# Tuning an antibody against ribosome-binding factor A

A tyrosine on a surface loop marks this site on ribosome-binding factor A from an Erysipelotrichia bacterium. The site extends across neighboring strands, loops and helices, and the binder is an antibody Fv. All structures and changes in binding described here come from computation, not experiment.

Target: MSLKKERLQSEILRHLTLIIRDDVKDSSVGYVTVTDVILNNDSSIAKVYVTFLDKYNKDEYRLAALNKAKGLIRSKLSKKLTIRKCPEIIFVLDTSLQKANRIDEIISQLNKEEEK

Starting antibody: VH: EVQLVESGGGLVKPGGSLKLSCAASGFTFSSYMMSWVRQTPEKRLEWVAMISKNGGDTYYPDSVKGRFTISRDNAKNTLYLQMSSLRSEDTAMYYCARLEHGSALSYWGQGTLVTVSS VL: DIQMTQSPASQSASLGESVTITCLASQTISKVLAWYQQKPGKSPQLLIYAARILADGVPSRFSGSGSGTKFSFKISSLQAEDFVSYYCQQLLNGRMTFGGGTKLEIK

Computed backbone of the complex, before any changes:
């Protein structure tokens, strides 16, 4: 991956973090952490990996709400970028965190059974 | 300018209670989750509480759960920490901090000292 | 809870050198990691979030990297004001934890 592309991915991540904080007013989105931005080969699409601070396992609900706002988010992003064409934005769950959470739940249940 | 100013710290005996306050200014307080983080005399940083924007969800580590209660008054731009059943290991500098959507604490107050001693 | 193991606890270095501080997470935290600087008598200040993104106003000599369980924080070309303490922090599932800290001392 070129250094120029890596810099663009980091710039997009930084801007998206602020845009989601300041400009997305839908409370059903919750508290979002952008964990990574991956551009395709021609930088026409940005996959934006996210996790949610969610006590109640509403990740898919919150992701759907975030993706409904992607048009607004892309519009705000295009004004921050210096490139001619802002990539299309697709928000996806960071599945590595989902796998880790499942393992932690299993270990926690085993520990509680041992403490009895 | 974002400012967080803690108050209410002091000397308290084991088993006692204390209520900390954090006055927020320079930002829309109700738009941010807030946290309390303490620093022990050994300089370890320990998270002690976090609260949702509207105050409806609260989060605690096991070490303080049931003894500490975080709350907020969005009309007064104030965050609170009610501490009870205090122990000597609760002795620390208590910081109020603002949580960002990047899961980081972007602004911290200057802290208020709580000393739990016989 | 996710334990953050930060190393070294203390590091000596000279002006102009580079240093690297490491945090190991007890399970994957993806890139959900922050780094803080704390000057004596002051509260911590955010330097880096999302493992690698500099907070506003942070000099480019600071950098972060890593994903999953192993994270690195580097200071290039050490300045006098950099000889202070540093902490990593994660927040997963609403349960925040910090590394044990690293005190950076001038040789």
């Amino acid at each position: 991956m070129s250094l120029k592309k890596e810099r663009l991915q980091s710039e997009i991540l930084r801007h998206l973090t602020l845009i989601i904080r300041d400009d997305v007013k839908d409370s059903s989105v919750g508290y979002v952490t952008v964990t990574d931005v991956i551009l395709n080969n021609d930088s026409s699409i940005a996959k934006v990996y996210v996790t949610f601070l969610d006590k109640y396992n509403k990740d898919e609900y919150r992701l759907a709400a975030l993706n409904k706002a992607k048009g607004l988010i892309r519009s705000k992003l295009s004004k921050k970028l210096t490139i001619r064409k802002c990539p299309e934005i697709i928000f996806v769950l960071d599945t590595s965190l989902q796998k880790a959470n499942r393992i932690d739940e299993i270990i926690s249940q085993l520990n509680k059974e041992e403490e009895k | 300018e974002v400012q967080l100013v803690e108050s209410g710290g002091g000397l308290v005996k084991p088993g006692g209670s204390l209520k900390l306050s954090c006055a927020a200014s320079g930002f829309t307080f109700s738009s941010y989750m807030m946290s309390w983080v303490r620093q022990t005399p050994e300089k370890r940083l320990e998270w002690v509480a976090m609260i949702s924007k509207n105050g409806g969800d609260t989060y605690y580590p096991d070490s303080v759960k049931g003894r500490f209660t975080i709350s907020r008054d969005n009309a007064k731009n104030t965050l609170y920490l009610q501490m009870s059943s205090l122990r000597s290991e609760d002795t620390a500098m208590y910081y109020c901090a603002r949580l960002e959507h990047g899961s980081a604490l972007s602004y911290w107050g200057q802290g208020t000292l709580v000393t739990v001693s016989s | 809870d996710i334990q953050m193991t930060q190393s070294p606890a203390s590091q000596s270095a000279s002006l102009g050198e580079s240093v690297t501080i490491t945090c190991l997470a007890s399970q994957t935290i993806s890139k959900v990691l922050a780094w803080y600087q704390q000057k004596p008598g002051k509260s911590p200040q955010l330097l880096i979030y999302a493992a690698r993104i500099l907070a506003d106003g942070v000099p480019s000599r600071f950098s972060g990297s890593g994903s999953g369980t192993k994270f690195s924080f580097k200071i290039s070309s050490l300045q006098a004001e950099d000889f202070v303490s540093y902490y990593c922090q994660q927040l997963l599932n609403g349960r925040m934890t910090f590394g044990g800290g690293t005190k950076l001392e001038i040789k």

The tyrosine is target Y31. Antibody residues are labeled heavy or light and numbered sequentially along each chain. Each design is compared with the parent sequence, meaning the best one so far.

## 1. Heavy L99G/S103R and light I29L

In CDR-H3, heavy L99 packs against target Y31 and shares a backbone hydrogen bond with it, while heavy S103 hydrogen-bonds to target T33. Light I29 grazes target L97. The design ranks far worse, and no reliable complex emerges. Lost packing or crowding by arginine could be responsible, but the substitutions cannot be separated.

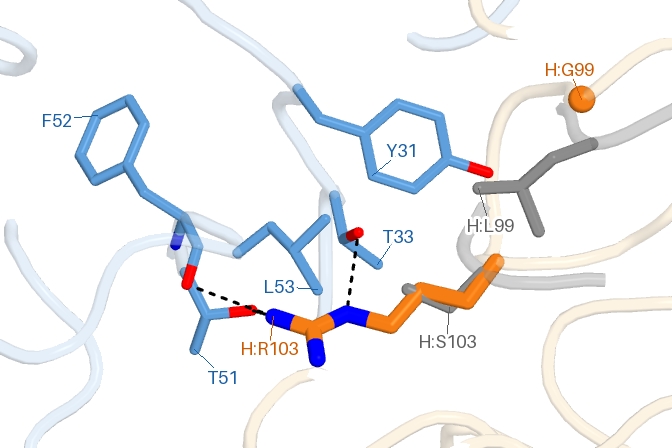
Heavy L99G/S103R near target Y31, T33 and L53, with old side chains gray, new ones orange and target residues blue. In every panel, a dashed line is a polar contact in that particular model; the description keeps to bonds found in a majority of the models.

## 2. Light Y49D

Light Y49, a framework residue, rests against target T17 on a helix. Its replacement is computed to be strongly unfavorable. Aspartate finds no lasting contact, and heavy Y32 and E100 lose hold of target R21. The ring probably supports the fit along this helix in a way a short, charged side chain cannot.

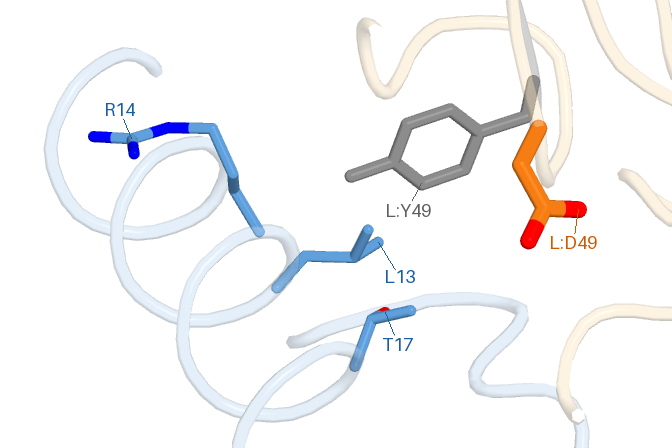
Light Y49D with target L13, R14 and T17.

## 3. Heavy T58W

Heavy T58 in CDR-H2 makes a backbone hydrogen bond to target K55. This design underperforms in silico. Tryptophan keeps the bond but adds no packing, and heavy L99 loses its bond to target Y31. The extra bulk seems to offer nothing in return for that disturbance.

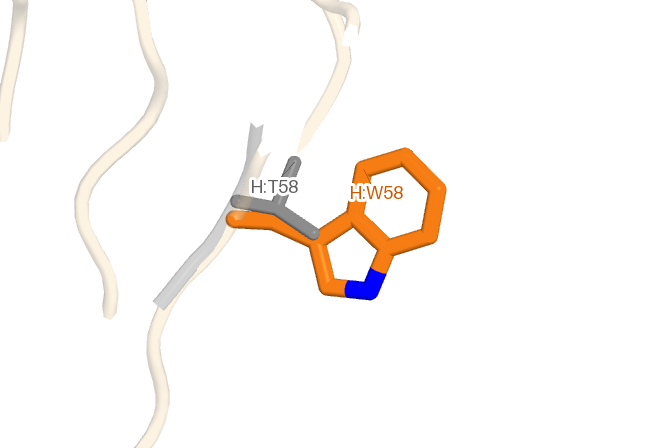
Heavy T58W, with no target residue near enough to be drawn.

## 4. Heavy Y32F

Heavy Y32 in CDR-H1 lies against target R21. Removing its hydroxyl gives a design that ranks better and becomes the parent sequence. Phenylalanine packs on the same arginine, so the ring appears sufficient, though the contacts do not explain the gain.

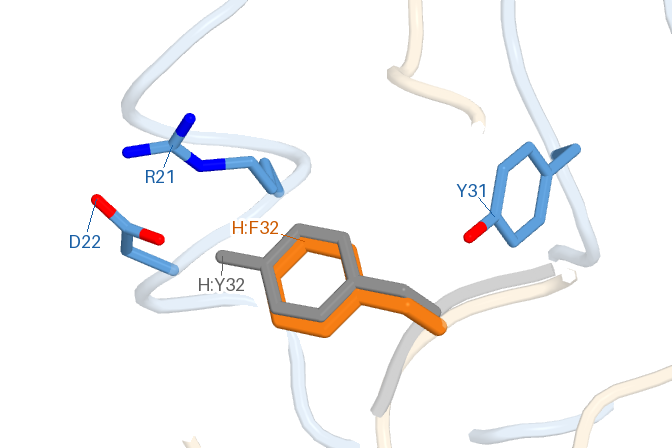
Heavy Y32F beside target R21, D22 and Y31.

## 5. Heavy M33F

Heavy M33 in CDR-H1 touches target Y31 and L53, with a backbone hydrogen bond to Y31. The substitution ranks far worse. Phenylalanine meets both residues, but the bond disappears, heavy K53 leaves Y31, and heavy H101 leaves both Y31 and target R21. In this parent sequence, the ring may be accommodated at its neighbors' expense.

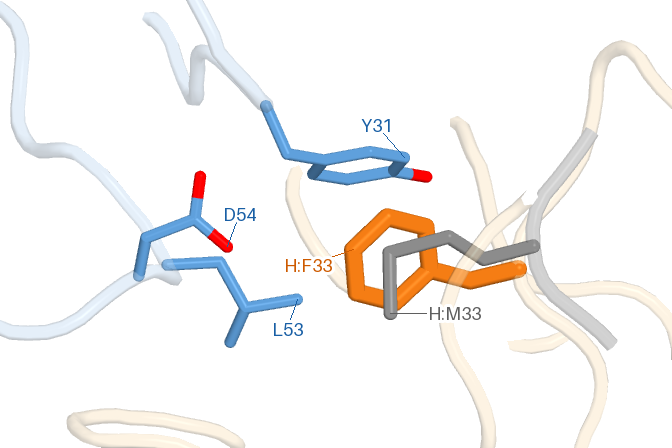
Heavy M33F with target Y31, L53 and D54.

## 6. Heavy H101F

Heavy H101 in CDR-H3 nestles against target I20, R21 and Y31. The design underperforms badly in silico. Phenylalanine shifts to target T17 and L18, while the hydrogen bonds from heavy M33 to Y31 and heavy S103 to target T33 vanish. The smaller, polar histidine ring probably seats the loop better.

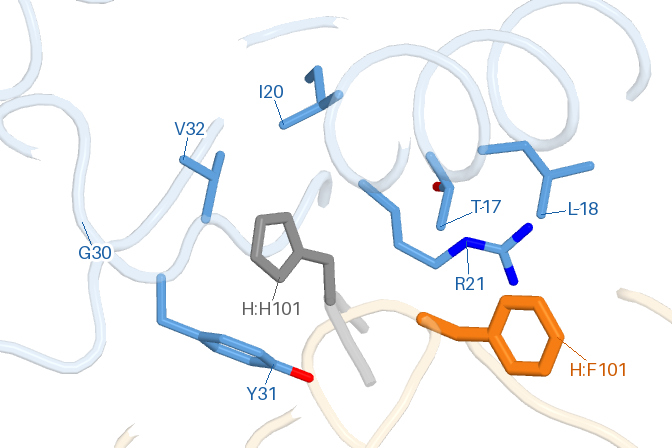
Heavy H101F among target T17, L18, I20, R21 and Y31.

## 7. Light G94R

Light G94 in CDR-L3 only brushes target L53. The substitution is computed to be favorable and enters the parent sequence. Arginine packs on L53, hydrogen-bonds to the backbone of target F52, L53 and D54, and forms a salt bridge with target D59. Heavy D57 and Y59 also gain bonds to this loop's backbone. A long hydrogen-bond donor suits exposed carbonyls, which likely outweighs the nearby positive charge of target R62 and a lost salt bridge between light R52 and target D36.

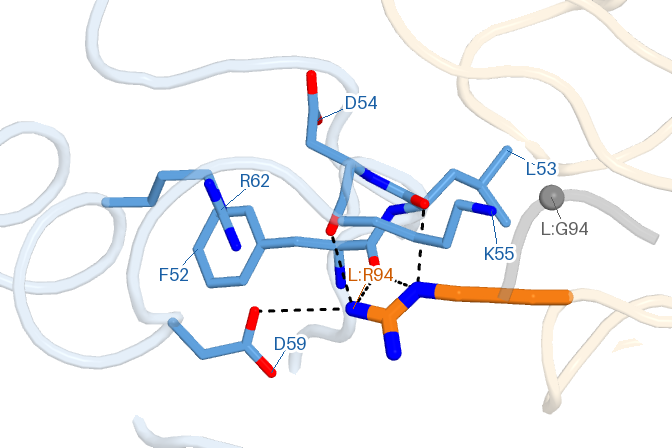
Light G94R with target F52, L53, D54, D59 and R62.

## 8. Heavy M33N/E100N/S103N

Heavy M33 contacts target Y31 and L53, heavy E100 forms a salt bridge with target R21, and heavy S103 bonds to target T33. Together, the substitutions rank far worse. Heavy N103 keeps its bond, but heavy N33 loses both L53 and the backbone bond to Y31, and heavy N100 merely skims Y31. Giving up nonpolar packing and a charge pair plausibly hurts, though their shares are unknown.

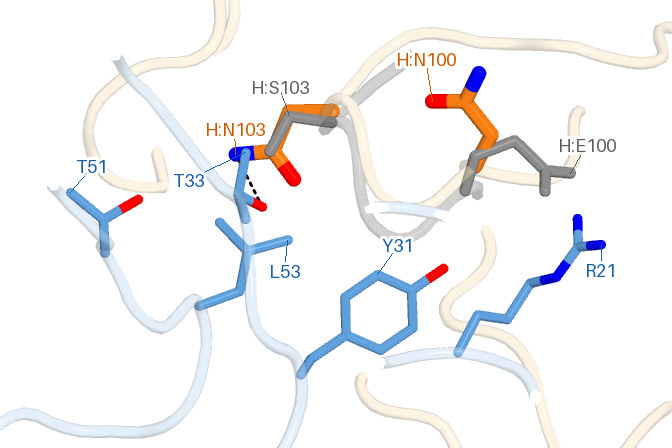
Heavy E100N/S103N near target R21, Y31, T33 and L53.

## 9. Heavy F32L/E100W and light R94A

Heavy F32 and E100 both engage target R21, while light R94 bonds to the target F52–D54 backbone and to D59. The combination is computed to be strongly unfavorable. Heavy L32 and W100 pack against R21, and light A94 still touches L53, but both salt bridges and the arginine's hydrogen bonds are gone. Packing apparently cannot replace this polar network, although no single substitution can be blamed.

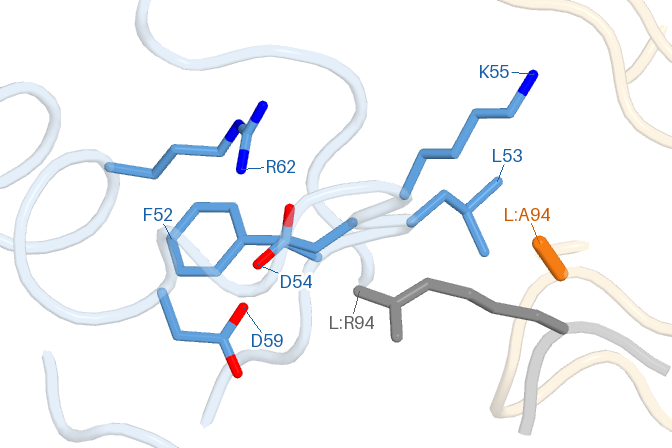
Light R94A with target F52, L53, D54 and D59.

## 10. Light A50Y

Light A50 in CDR-L2 sits against target L13. With tyrosine here, the design ranks worse. The new residue keeps L13 and hydrogen-bonds to target T17 and the V34 backbone. Elsewhere, however, heavy L99 loses target L53, and light Q27 and T28 lose target L97 and S96. The larger side chain may shift the antibody, trading distant contacts for local ones.

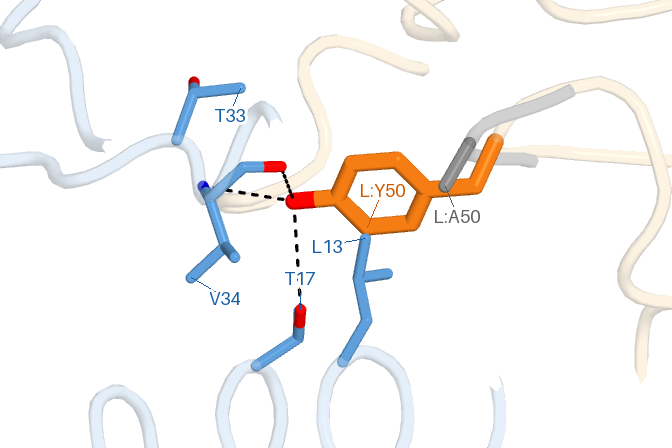
Light A50Y with target L13, T17, T33 and V34.

## 11. Light L92Q

Light L92 in CDR-L3 packs against target L97. The design underperforms in silico. Glutamine retains that contact, but heavy D57 loses its bonds to the backbone of target K55 and Y56. The cost may lie in this distant change, since the local contacts explain little.

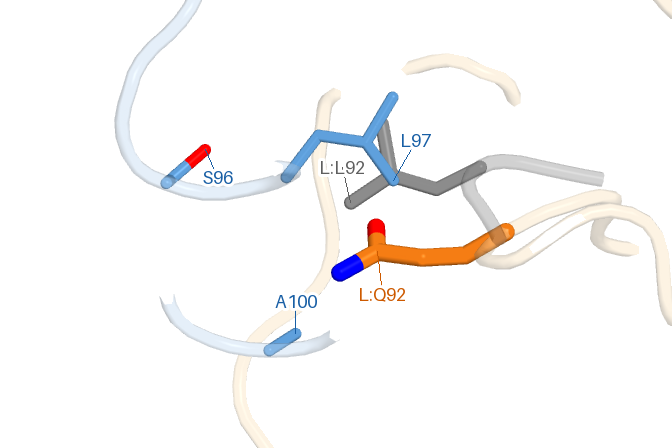
Light L92Q near target S96 and L97, with the old binder overlaid on the new pose.

## 12. Heavy M33F/A104Y and light L92Y

Heavy M33 contacts target Y31 and L53, heavy A104 has no persistent target contact, and light L92 touches target L97. This design outperforms the parent sequence in silico and replaces it. Light Y92 packs on target T35 and D94 and hydrogen-bonds to D94, while heavy Y104 makes no lasting contact. Heavy F33 keeps its packing and, unlike in design 5, the backbone bond to Y31. No substitution can take sole credit, but the effect of heavy M33F seems to depend on the surrounding sequence.

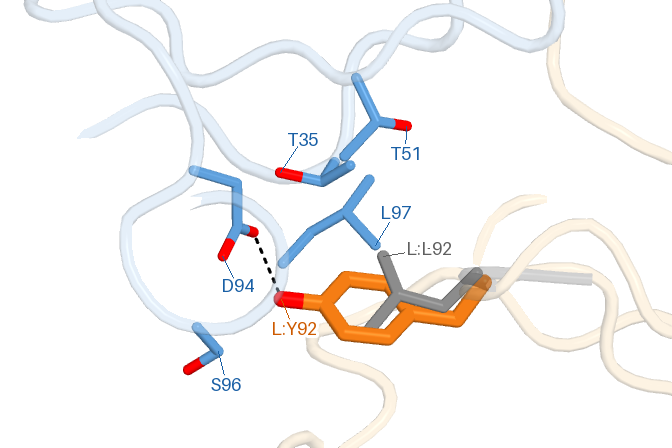
Light L92Y with target T35, D94 and L97.

## 13. Heavy T58S and light Y92R/R94I

Heavy T58 bonds to target K55, light Y92 contacts target T35 and D94, and light R94 grips the target loop around L53. The set ranks worse. Light R92 gains a salt bridge to D94, but heavy S58 hardly reaches K55, and light I94 keeps only packing on L53. Heavy D57 also loses its bonds to that loop, so a loosened hold there is a plausible cause.

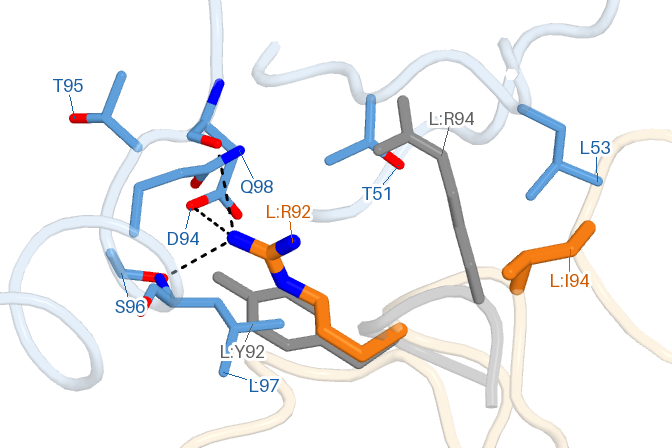
Light Y92R/R94I near target L53, D94, S96 and L97.

## 14. Light S30R

Light S30 in CDR-L1 lies against target T35. The substitution is computed to be roughly neutral and is not kept. Arginine retains T35 and adds a salt bridge to target D94. The cost of desolvating the charges and ordering a flexible side chain may cancel the benefit.

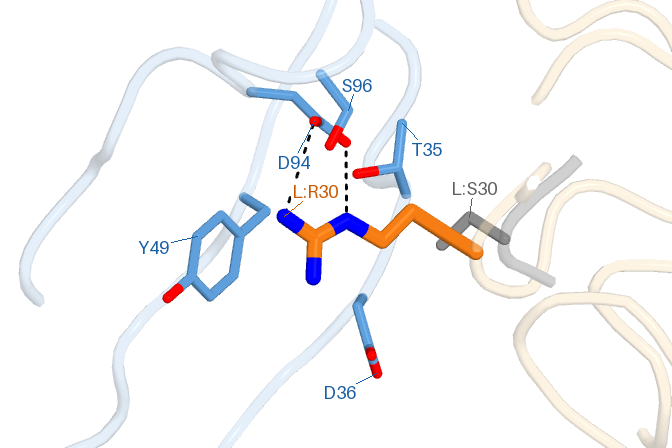
Light S30R with target T35, D36 and D94.

## 15. Heavy F32V/D57F/L99F

Heavy F32 packs on target R21, and heavy L99 contacts target Y31 and L53. Heavy D57 in CDR-H2 bonds to the backbone of target K55 and Y56, despite the like charge of target D54 nearby. The design is computed to be unfavorable. Heavy F99 keeps both partners, but heavy V32 loses R21, and heavy F57 packs on D54 and K55 without hydrogen bonds. Either loss could contribute.

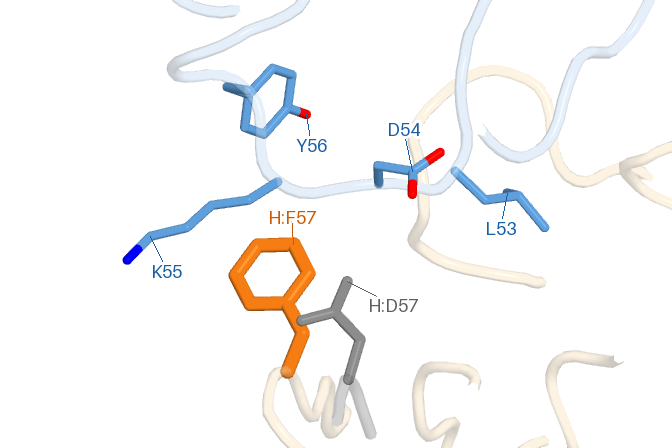
Heavy D57F with target D54, K55 and Y56.

## 16. Light Y92R

Light Y92 packs on target T35 and D94 and hydrogen-bonds to the latter. Changed alone, it yields a design that ranks about level with the parent sequence, which stays. Arginine forms a salt bridge with D94, bonds to target S96 and touches target L97, apparently an even trade. This points to heavy T58S, light R94I or both as the problem in design 13.

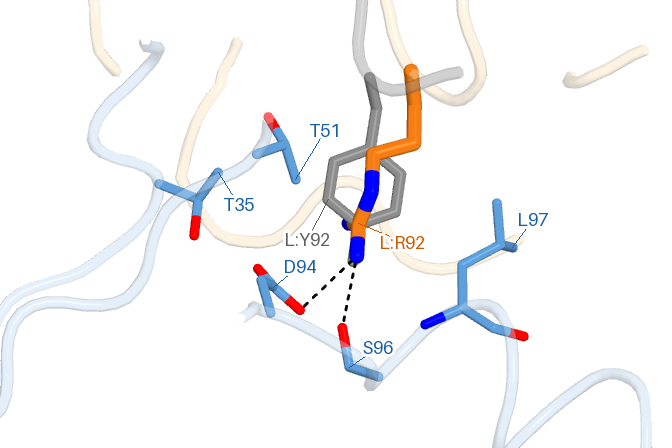
Light Y92R with target T35, D94, S96 and L97.

## 17. Heavy F33V/D57W/R98D

Heavy F33 contacts target Y31 and L53, heavy D57 bonds to the target K55–Y56 backbone, and heavy R98 sits near the similarly charged target R21. The design underperforms in silico. Heavy V33 keeps its contacts, and heavy D98 finds no steady partner. Heavy W57 spreads over target L53–Y56 and bonds to D54, but drops the aspartate's backbone bonds. Removing like-charge pairs is evidently not enough here, though the individual effects are unresolved.

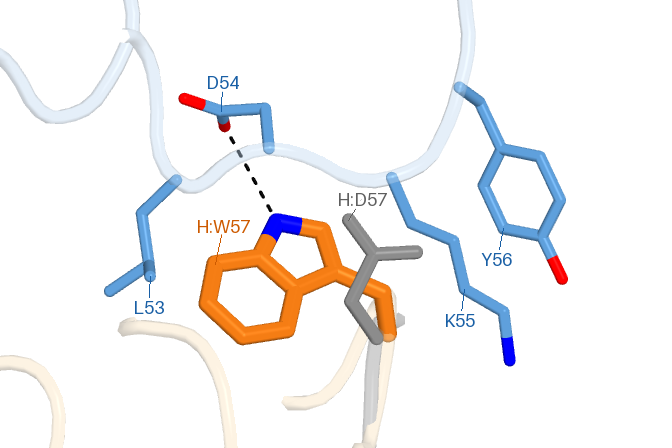
Heavy D57W with target L53, D54, K55 and Y56.

## The resulting antibody

Design 12 is the best overall, carrying heavy Y32F/M33F/A104Y and light L92Y/G94R. It ranks far better than the starting antibody, and its interface is predicted with confidence.

Final antibody: VH: EVQLVESGGGLVKPGGSLKLSCAASGFTFSSFFMSWVRQTPEKRLEWVAMISKNGGDTYYPDSVKGRFTISRDNAKNTLYLQMSSLRSEDTAMYYCARLEHGSYLSYWGQGTLVTVSS VL: DIQMTQSPASQSASLGESVTITCLASQTISKVLAWYQQKPGKSPQLLIYAARILADGVPSRFSGSGSGTKFSFKISSLQAEDFVSYYCQQLYNRRMTFGGGTKLEIK

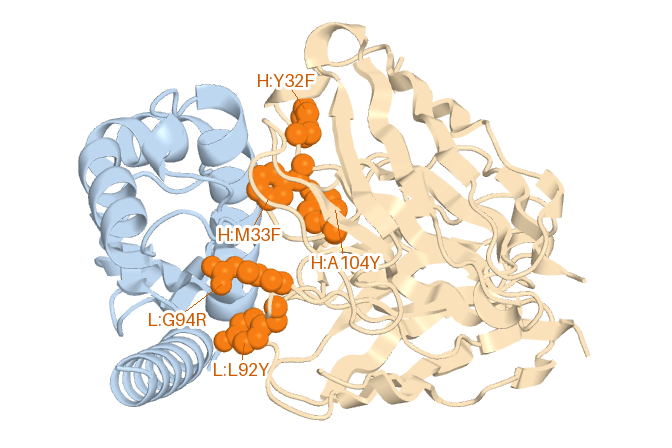
The final complex, with the target pale blue, the antibody pale orange and side chains that differ from the start shown as orange spheres.

## What this target wants

The predictions favor nonpolar packing around target Y31 and L53, supplied by heavy L99 and by methionine or, in the right context, phenylalanine at heavy 33. Near target R21, they favor phenylalanine at heavy 32 and histidine at heavy 101, with heavy E100 providing a salt bridge. The same helix prefers tyrosine at light 49 and a small residue at light 50.

The target loop around L53 suits polar partners for its backbone: arginine at light 94, which also reaches target D59, and probably aspartate at heavy 57. Near target D94, light 92 accepts tyrosine or arginine about equally.

The predictions argue against extra bulk at heavy 58 or light 50, phenylalanine at heavy 101, aspartate at light 49 and glutamine at light 92. They also discourage exchanging established hydrogen bonds for packing alone, and suggest that a new contact helps only if the rest of the interface holds.